The target was ribosomal protein L31e from Blastocystis.

Target sequence: MENQRKELTPITREYTIRLSKFSHKVCYKRRAPRCMAMIRKFAQTAMCTEDVRIDPTVNKYVWSKGIHAVPARIRVRMQRLAEDVEGESKHFYTVVEVLNVPHFHGLKTIVSNQ

Starting minibinder sequence: DNYEKRIIAKEDYEEFKYIIEKFKELIENEDVSDEIAYNIMQTMELLPEDDPLYKLLLRLLFRLAQ

All structures and binding effects here are model predictions, and experiments might show otherwise.

## Step 1: S33→E and Q66→Y

The substitutions S33→E and Q66→Y were predicted to be strongly affinity-reducing. In the starting binder, S33 hydrogen-bonded to target K21, while the terminal Q66 lay against target F42 and made a backbone hydrogen bond to target R18. The variant could not be placed reliably, so its contacts were unknown, and the starting design was kept.

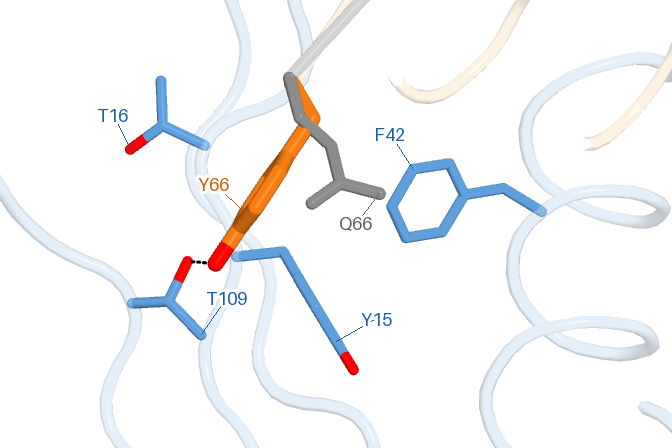
Q66→Y, with the old side chain in gray, the new one in orange, and target Y15, T16, F42 and T109 in blue. Dashes in these pictures mark polar contacts in a single prediction; only those that persist from model to model count as bonds in the text.

## Step 2: E35→R and A65→T

Evaluating E35→R with A65→T gave a far looser predicted binder. E35 had formed a salt bridge with target K25 and a hydrogen bond with H24, while A65 nestled against target K21 and F22. No dependable complex emerged. Arginine may have repelled the lysine, or the branched threonine may have lacked room.

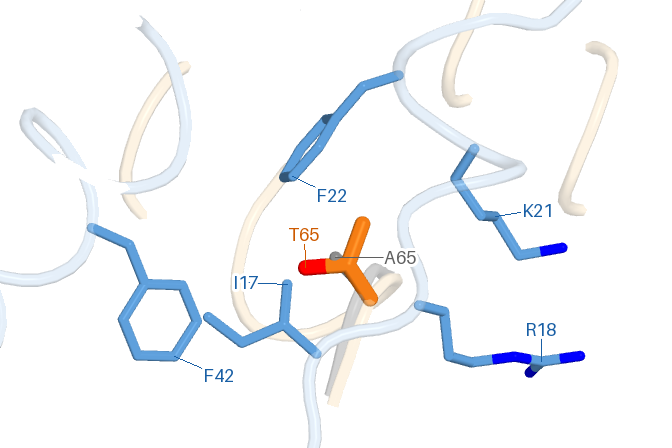
A65→T beside target I17, R18, K21, F22 and F42.

## Step 3: M41→E and L64→W

The computed outcome of M41→E and L64→W was a large loss in target engagement. M41 had rested on target F22 and R34, whereas L64 only grazed target R18 and K21. The new binding arrangement was uncertain. Burying a charge beside phenylalanine could have been costly, as could the bulk of tryptophan.

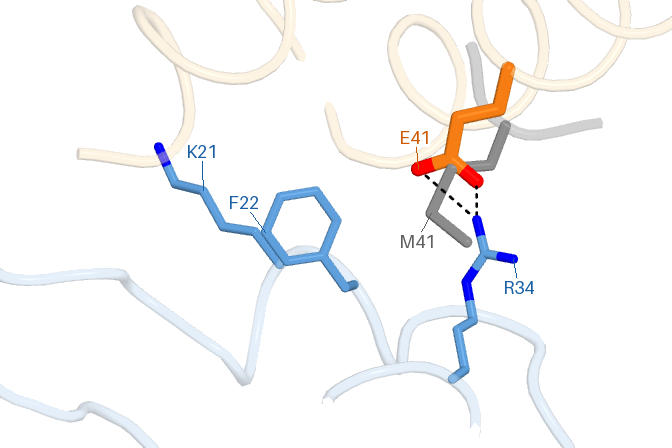
M41→E near target K21, F22 and R34.

## Step 4: L61→V and F62→Y

The variant with L61→V and F62→Y looked like a worse binder in the model. V61 still touched target F22. Y62 hydrogen-bonded to the target backbone at M38, K41 and F42 but gave up packing against T45. Those bonds may not have repaid the cost of burying a hydroxyl or shortening the neighbouring side chain.

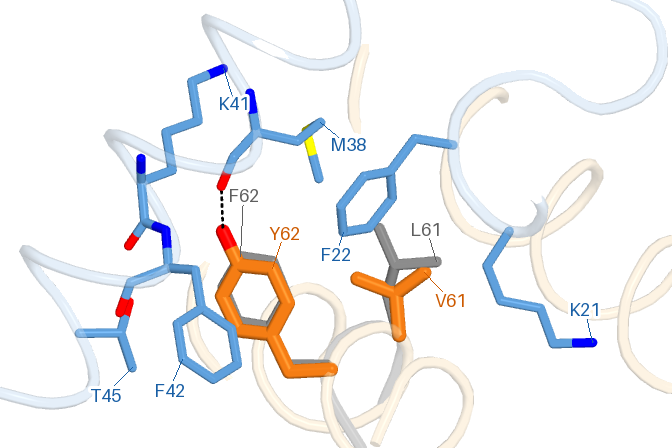
L61→V and F62→Y among target F22, M38, K41, F42 and T45.

## Step 5: Y38→F and L58→F

The expected effect of Y38→F and L58→F was weaker binding. Binder F38 preserved the contact with target K25, and F58 pressed against target M38, K41 and T45, which leucine had scarcely reached. The contacts did not explain the decline, a reminder that extra packing need not help.

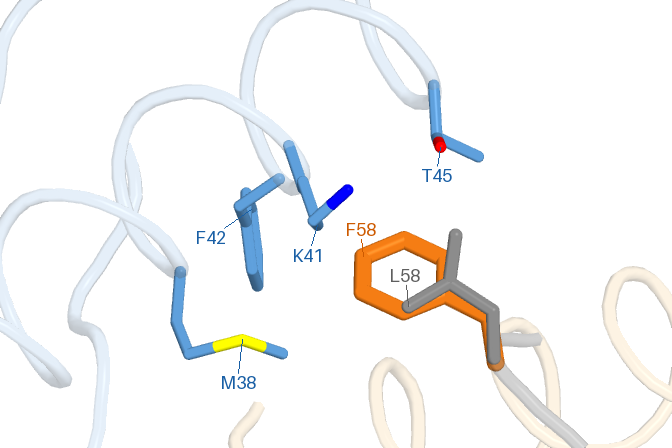
L58→F beside target M38, K41, F42 and T45.

## Step 6: F23→K and L61→Y

F23→K and L61→Y were predicted to be affinity-enhancing, and both were carried forward. Like leucine, Y61 leaned on target F22, but it also reached target M38 and hydrogen-bonded to R34 and the K21 backbone. Binder M41 lost contact with F22. Tyrosine plausibly suited this hydrophobic patch with polar edges, although binder position 23, which had no stable target contact before or after, may also have contributed.

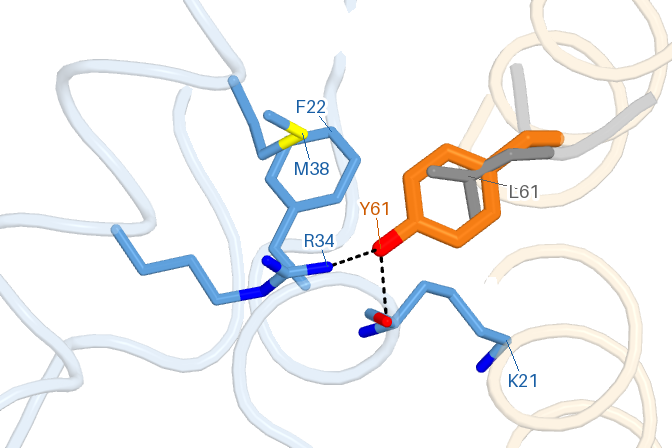
L61→Y among target K21, F22, R34 and M38.

## Step 7: A65→V and Q66→V

With A65→V and Q66→V, modelled binding was much looser than for the best design so far. V65 retained alanine's contacts, and V66 still touched target Y15 and F42 but lost the backbone hydrogen bond to R18. Binder Y61 also lost its bond to target R34, suggesting that the branched side chains had shifted the helix.

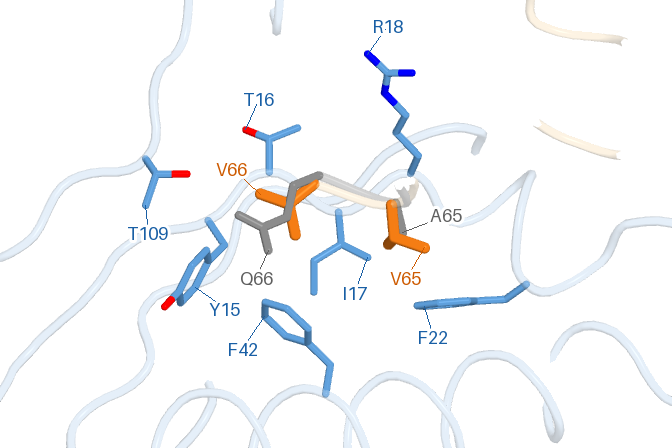
A65→V and Q66→V near target Y15, R18, F22 and F42.

## Step 8: D12→K and I27→V

The outcome of D12→K and I27→V was an improvement in predicted engagement, and both were retained. These positions, in the binder's first and second helices, made no lasting target contact with either the old or the new residues, so the contacts left the gain unexplained.

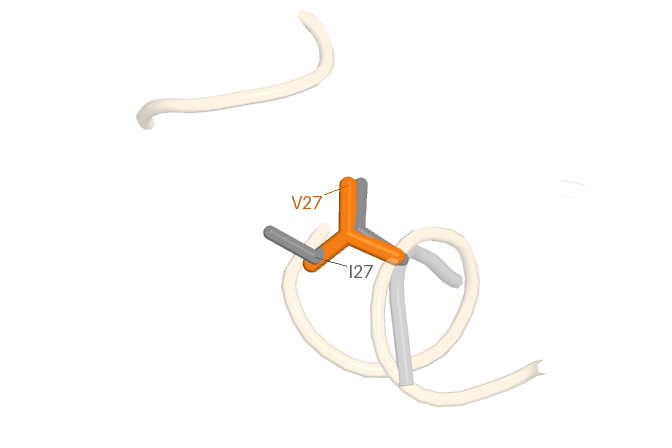
I27→V, with no target residue close enough to draw.

## Step 9: E14→K and R63→Q

The variant with E14→K and R63→Q looked like a better binder in the model and became the best design so far. Neither position touched the target consistently, before or after. Elsewhere, binder V27 gained a backbone hydrogen bond to target R18 and E35 settled against target H24, while binder E49 and Y54 lost their polar links to target K41. The benefit may therefore have been indirect.

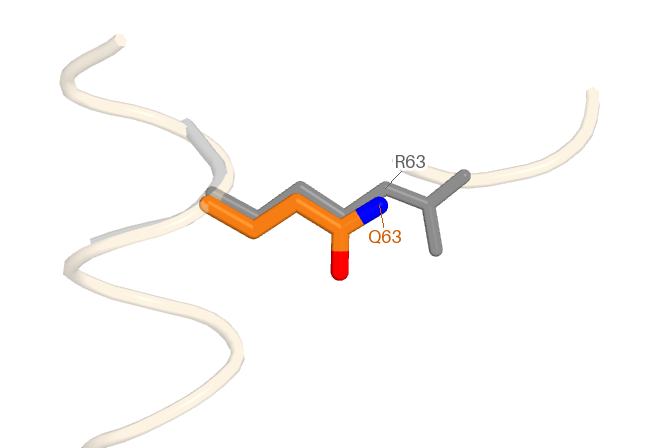
R63→Q, with no target residue near enough to show.

## Step 10: D34→N and A37→T

D34→N and A37→T were expected to weaken binding greatly. Neutral N34 replaced the salt bridge to target K21 with a hydrogen bond and let go of target S20. T37 only brushed K21, where alanine had fitted closely. This lysine seemed to favor an acidic partner with a small residue one helical turn away.

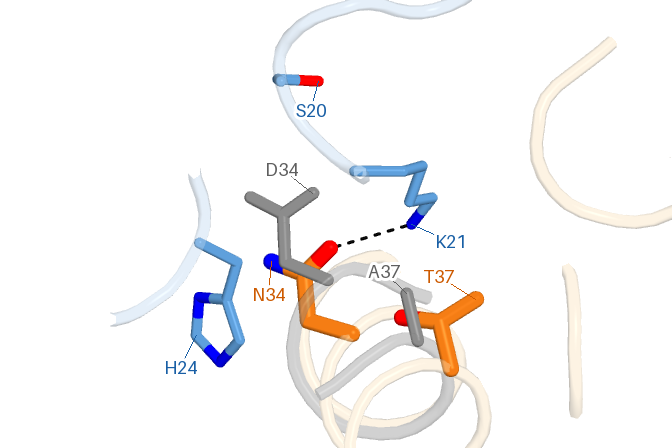
D34→N and A37→T beside target S20, K21 and H24.

## Step 11: E30→M and Y54→F

The prediction marked E30→M and Y54→F as sharply affinity-reducing. E30 had formed salt bridges with target R18, K21 and R73, but methionine merely skimmed that basic cluster. F54 lost tyrosine's faint contact with target K41. The missing charge seemed the likelier cause, though neither substitution was tested alone.

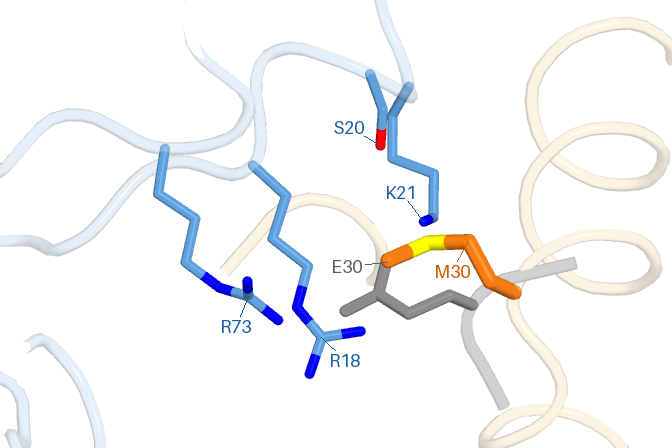
E30→M near target R18, S20, K21 and R73.

## Step 12: Y61→N and Q66→S

Evaluating Y61→N with Q66→S gave a looser predicted binder. N61 hardly reached target F22 and lacked tyrosine's hydrogen bonds to target K21 and R34. S66 held on to target F42 but not Y15. Both replacements were probably too short to cover the same surface.

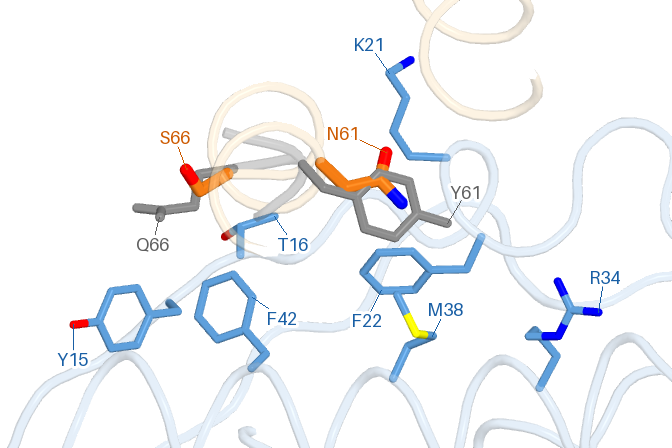
Y61→N and Q66→S among target Y15, K21, F22, R34 and F42.

## Step 13: Y38→V and L64→W

Y38→V and L64→W brought a large loss in computed engagement. Binder V38 touched target H24 instead of K25, and W64 lost the backbone hydrogen bond to target R18. An aromatic ring may have covered the lysine's hydrocarbon stem better than valine did, but W64, also present in step 3, could have shared the blame.

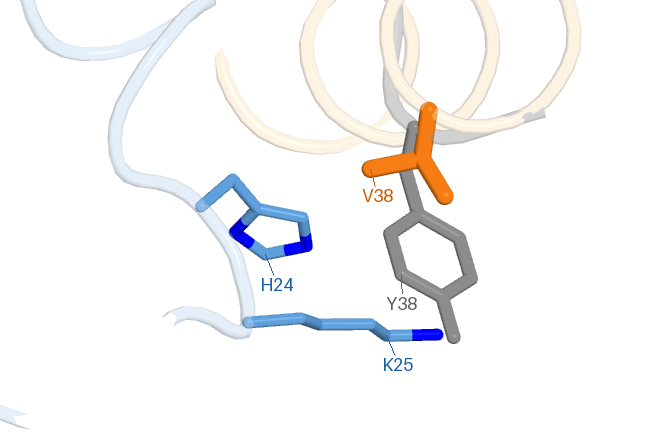
Y38→V beside target H24 and K25.

## Step 14: E35→S and A37→Q

The variant with E35→S and A37→Q looked like a far worse binder in the model, which found no trustworthy placement for it. Serine could not reproduce the salt bridge from E35 to target K25, and glutamine may have crowded the spot where A37 met target K21.

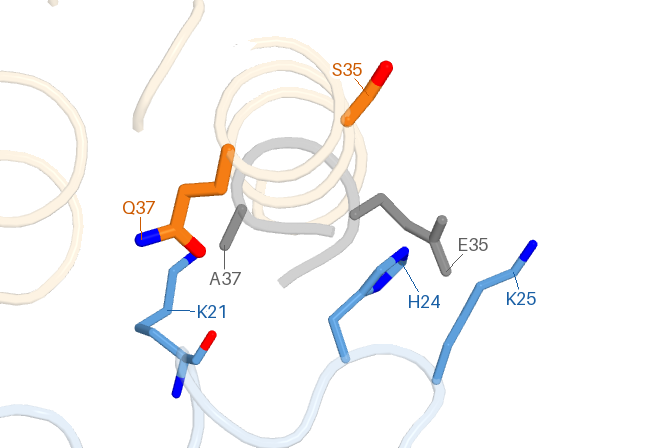
E35→S and A37→Q near target K21, H24 and K25.

## Step 15: S33→D and E35→R

The expected effect of S33→D and E35→R was much weaker binding. D33 traded serine's hydrogen bond to target K21 for a salt bridge with R18, while R35 lost glutamate's hold on target H24 and K25. As in step 2, placing a positive charge opposite K25 was a plausible liability.

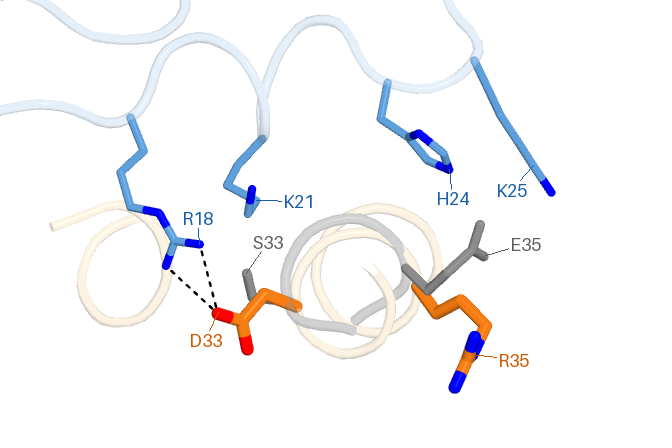
S33→D and E35→R beside target R18, K21, H24 and K25.

## Step 16: S33→Y and Y38→T

S33→Y and Y38→T were computed to be severely affinity-reducing. Binder S33 had hydrogen-bonded to target K21, and Y38 had lain against target K25. The variant's orientation was unresolved, so crowding at position 33 and loss of the ring at 38 remained only possible explanations.

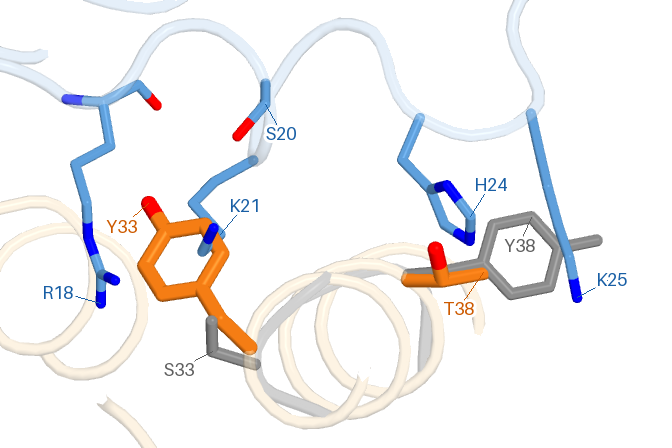
S33→Y and Y38→T overlaid on the earlier design's pose, with target R18, S20, K21, H24 and K25.

## Step 17: E35→W and F62→L

With E35→W and F62→L, modelled binding was far looser than for the best design so far. W35 failed to maintain contact with target H24 and K25. L62 still met target F22, F42 and T45 but no longer K41. Losing the acid, the aromatic ring or both could have caused the drop.

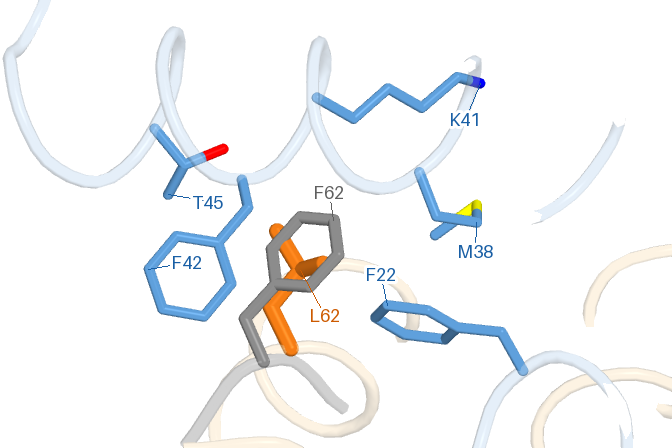
F62→L among target F22, M38, K41, F42 and T45.

## What L31e wanted from a binder

The best design overall came from step 9. It carried F23→K, L61→Y, D12→K, I27→V, E14→K and R63→Q, and was predicted to bind far better than the starting design.

Its sequence: DNYEKRIIAKEKYKEFKYIIEKKKELVENEDVSDEIAYNIMQTMELLPEDDPLYKLLLRLYFQLAQ

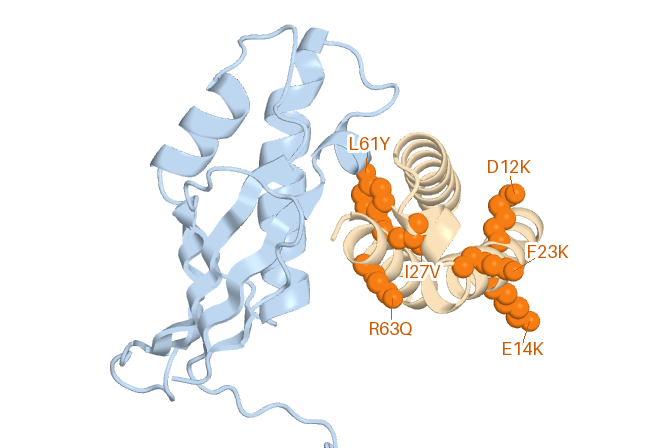
The whole final complex, with the target in pale blue, the binder in pale orange and side chains that differ from the start as orange spheres.

On the binder's third helix, the predictions favored acids facing the target's basic surface: E30 toward R18, K21 and R73, D34 toward K21, and E35 toward H24 and K25. They also favored small residues at 33 and 37 beside target K21, tyrosine at 38 against target K25, and methionine at 41 against target R34.

On the fourth helix and its tail, they favored Y61, which combined packing with hydrogen bonds, and F62 on the hydrophobic patch around target F22 and F42, followed by a compact A65 and glutamine at 66.

They disfavored variants that removed the interface acids, shrank the aromatic contacts, or added bulk at binder positions 33, 37, 58, 64 or 65. Because substitutions always came in pairs, each preference for a single position remained an inference.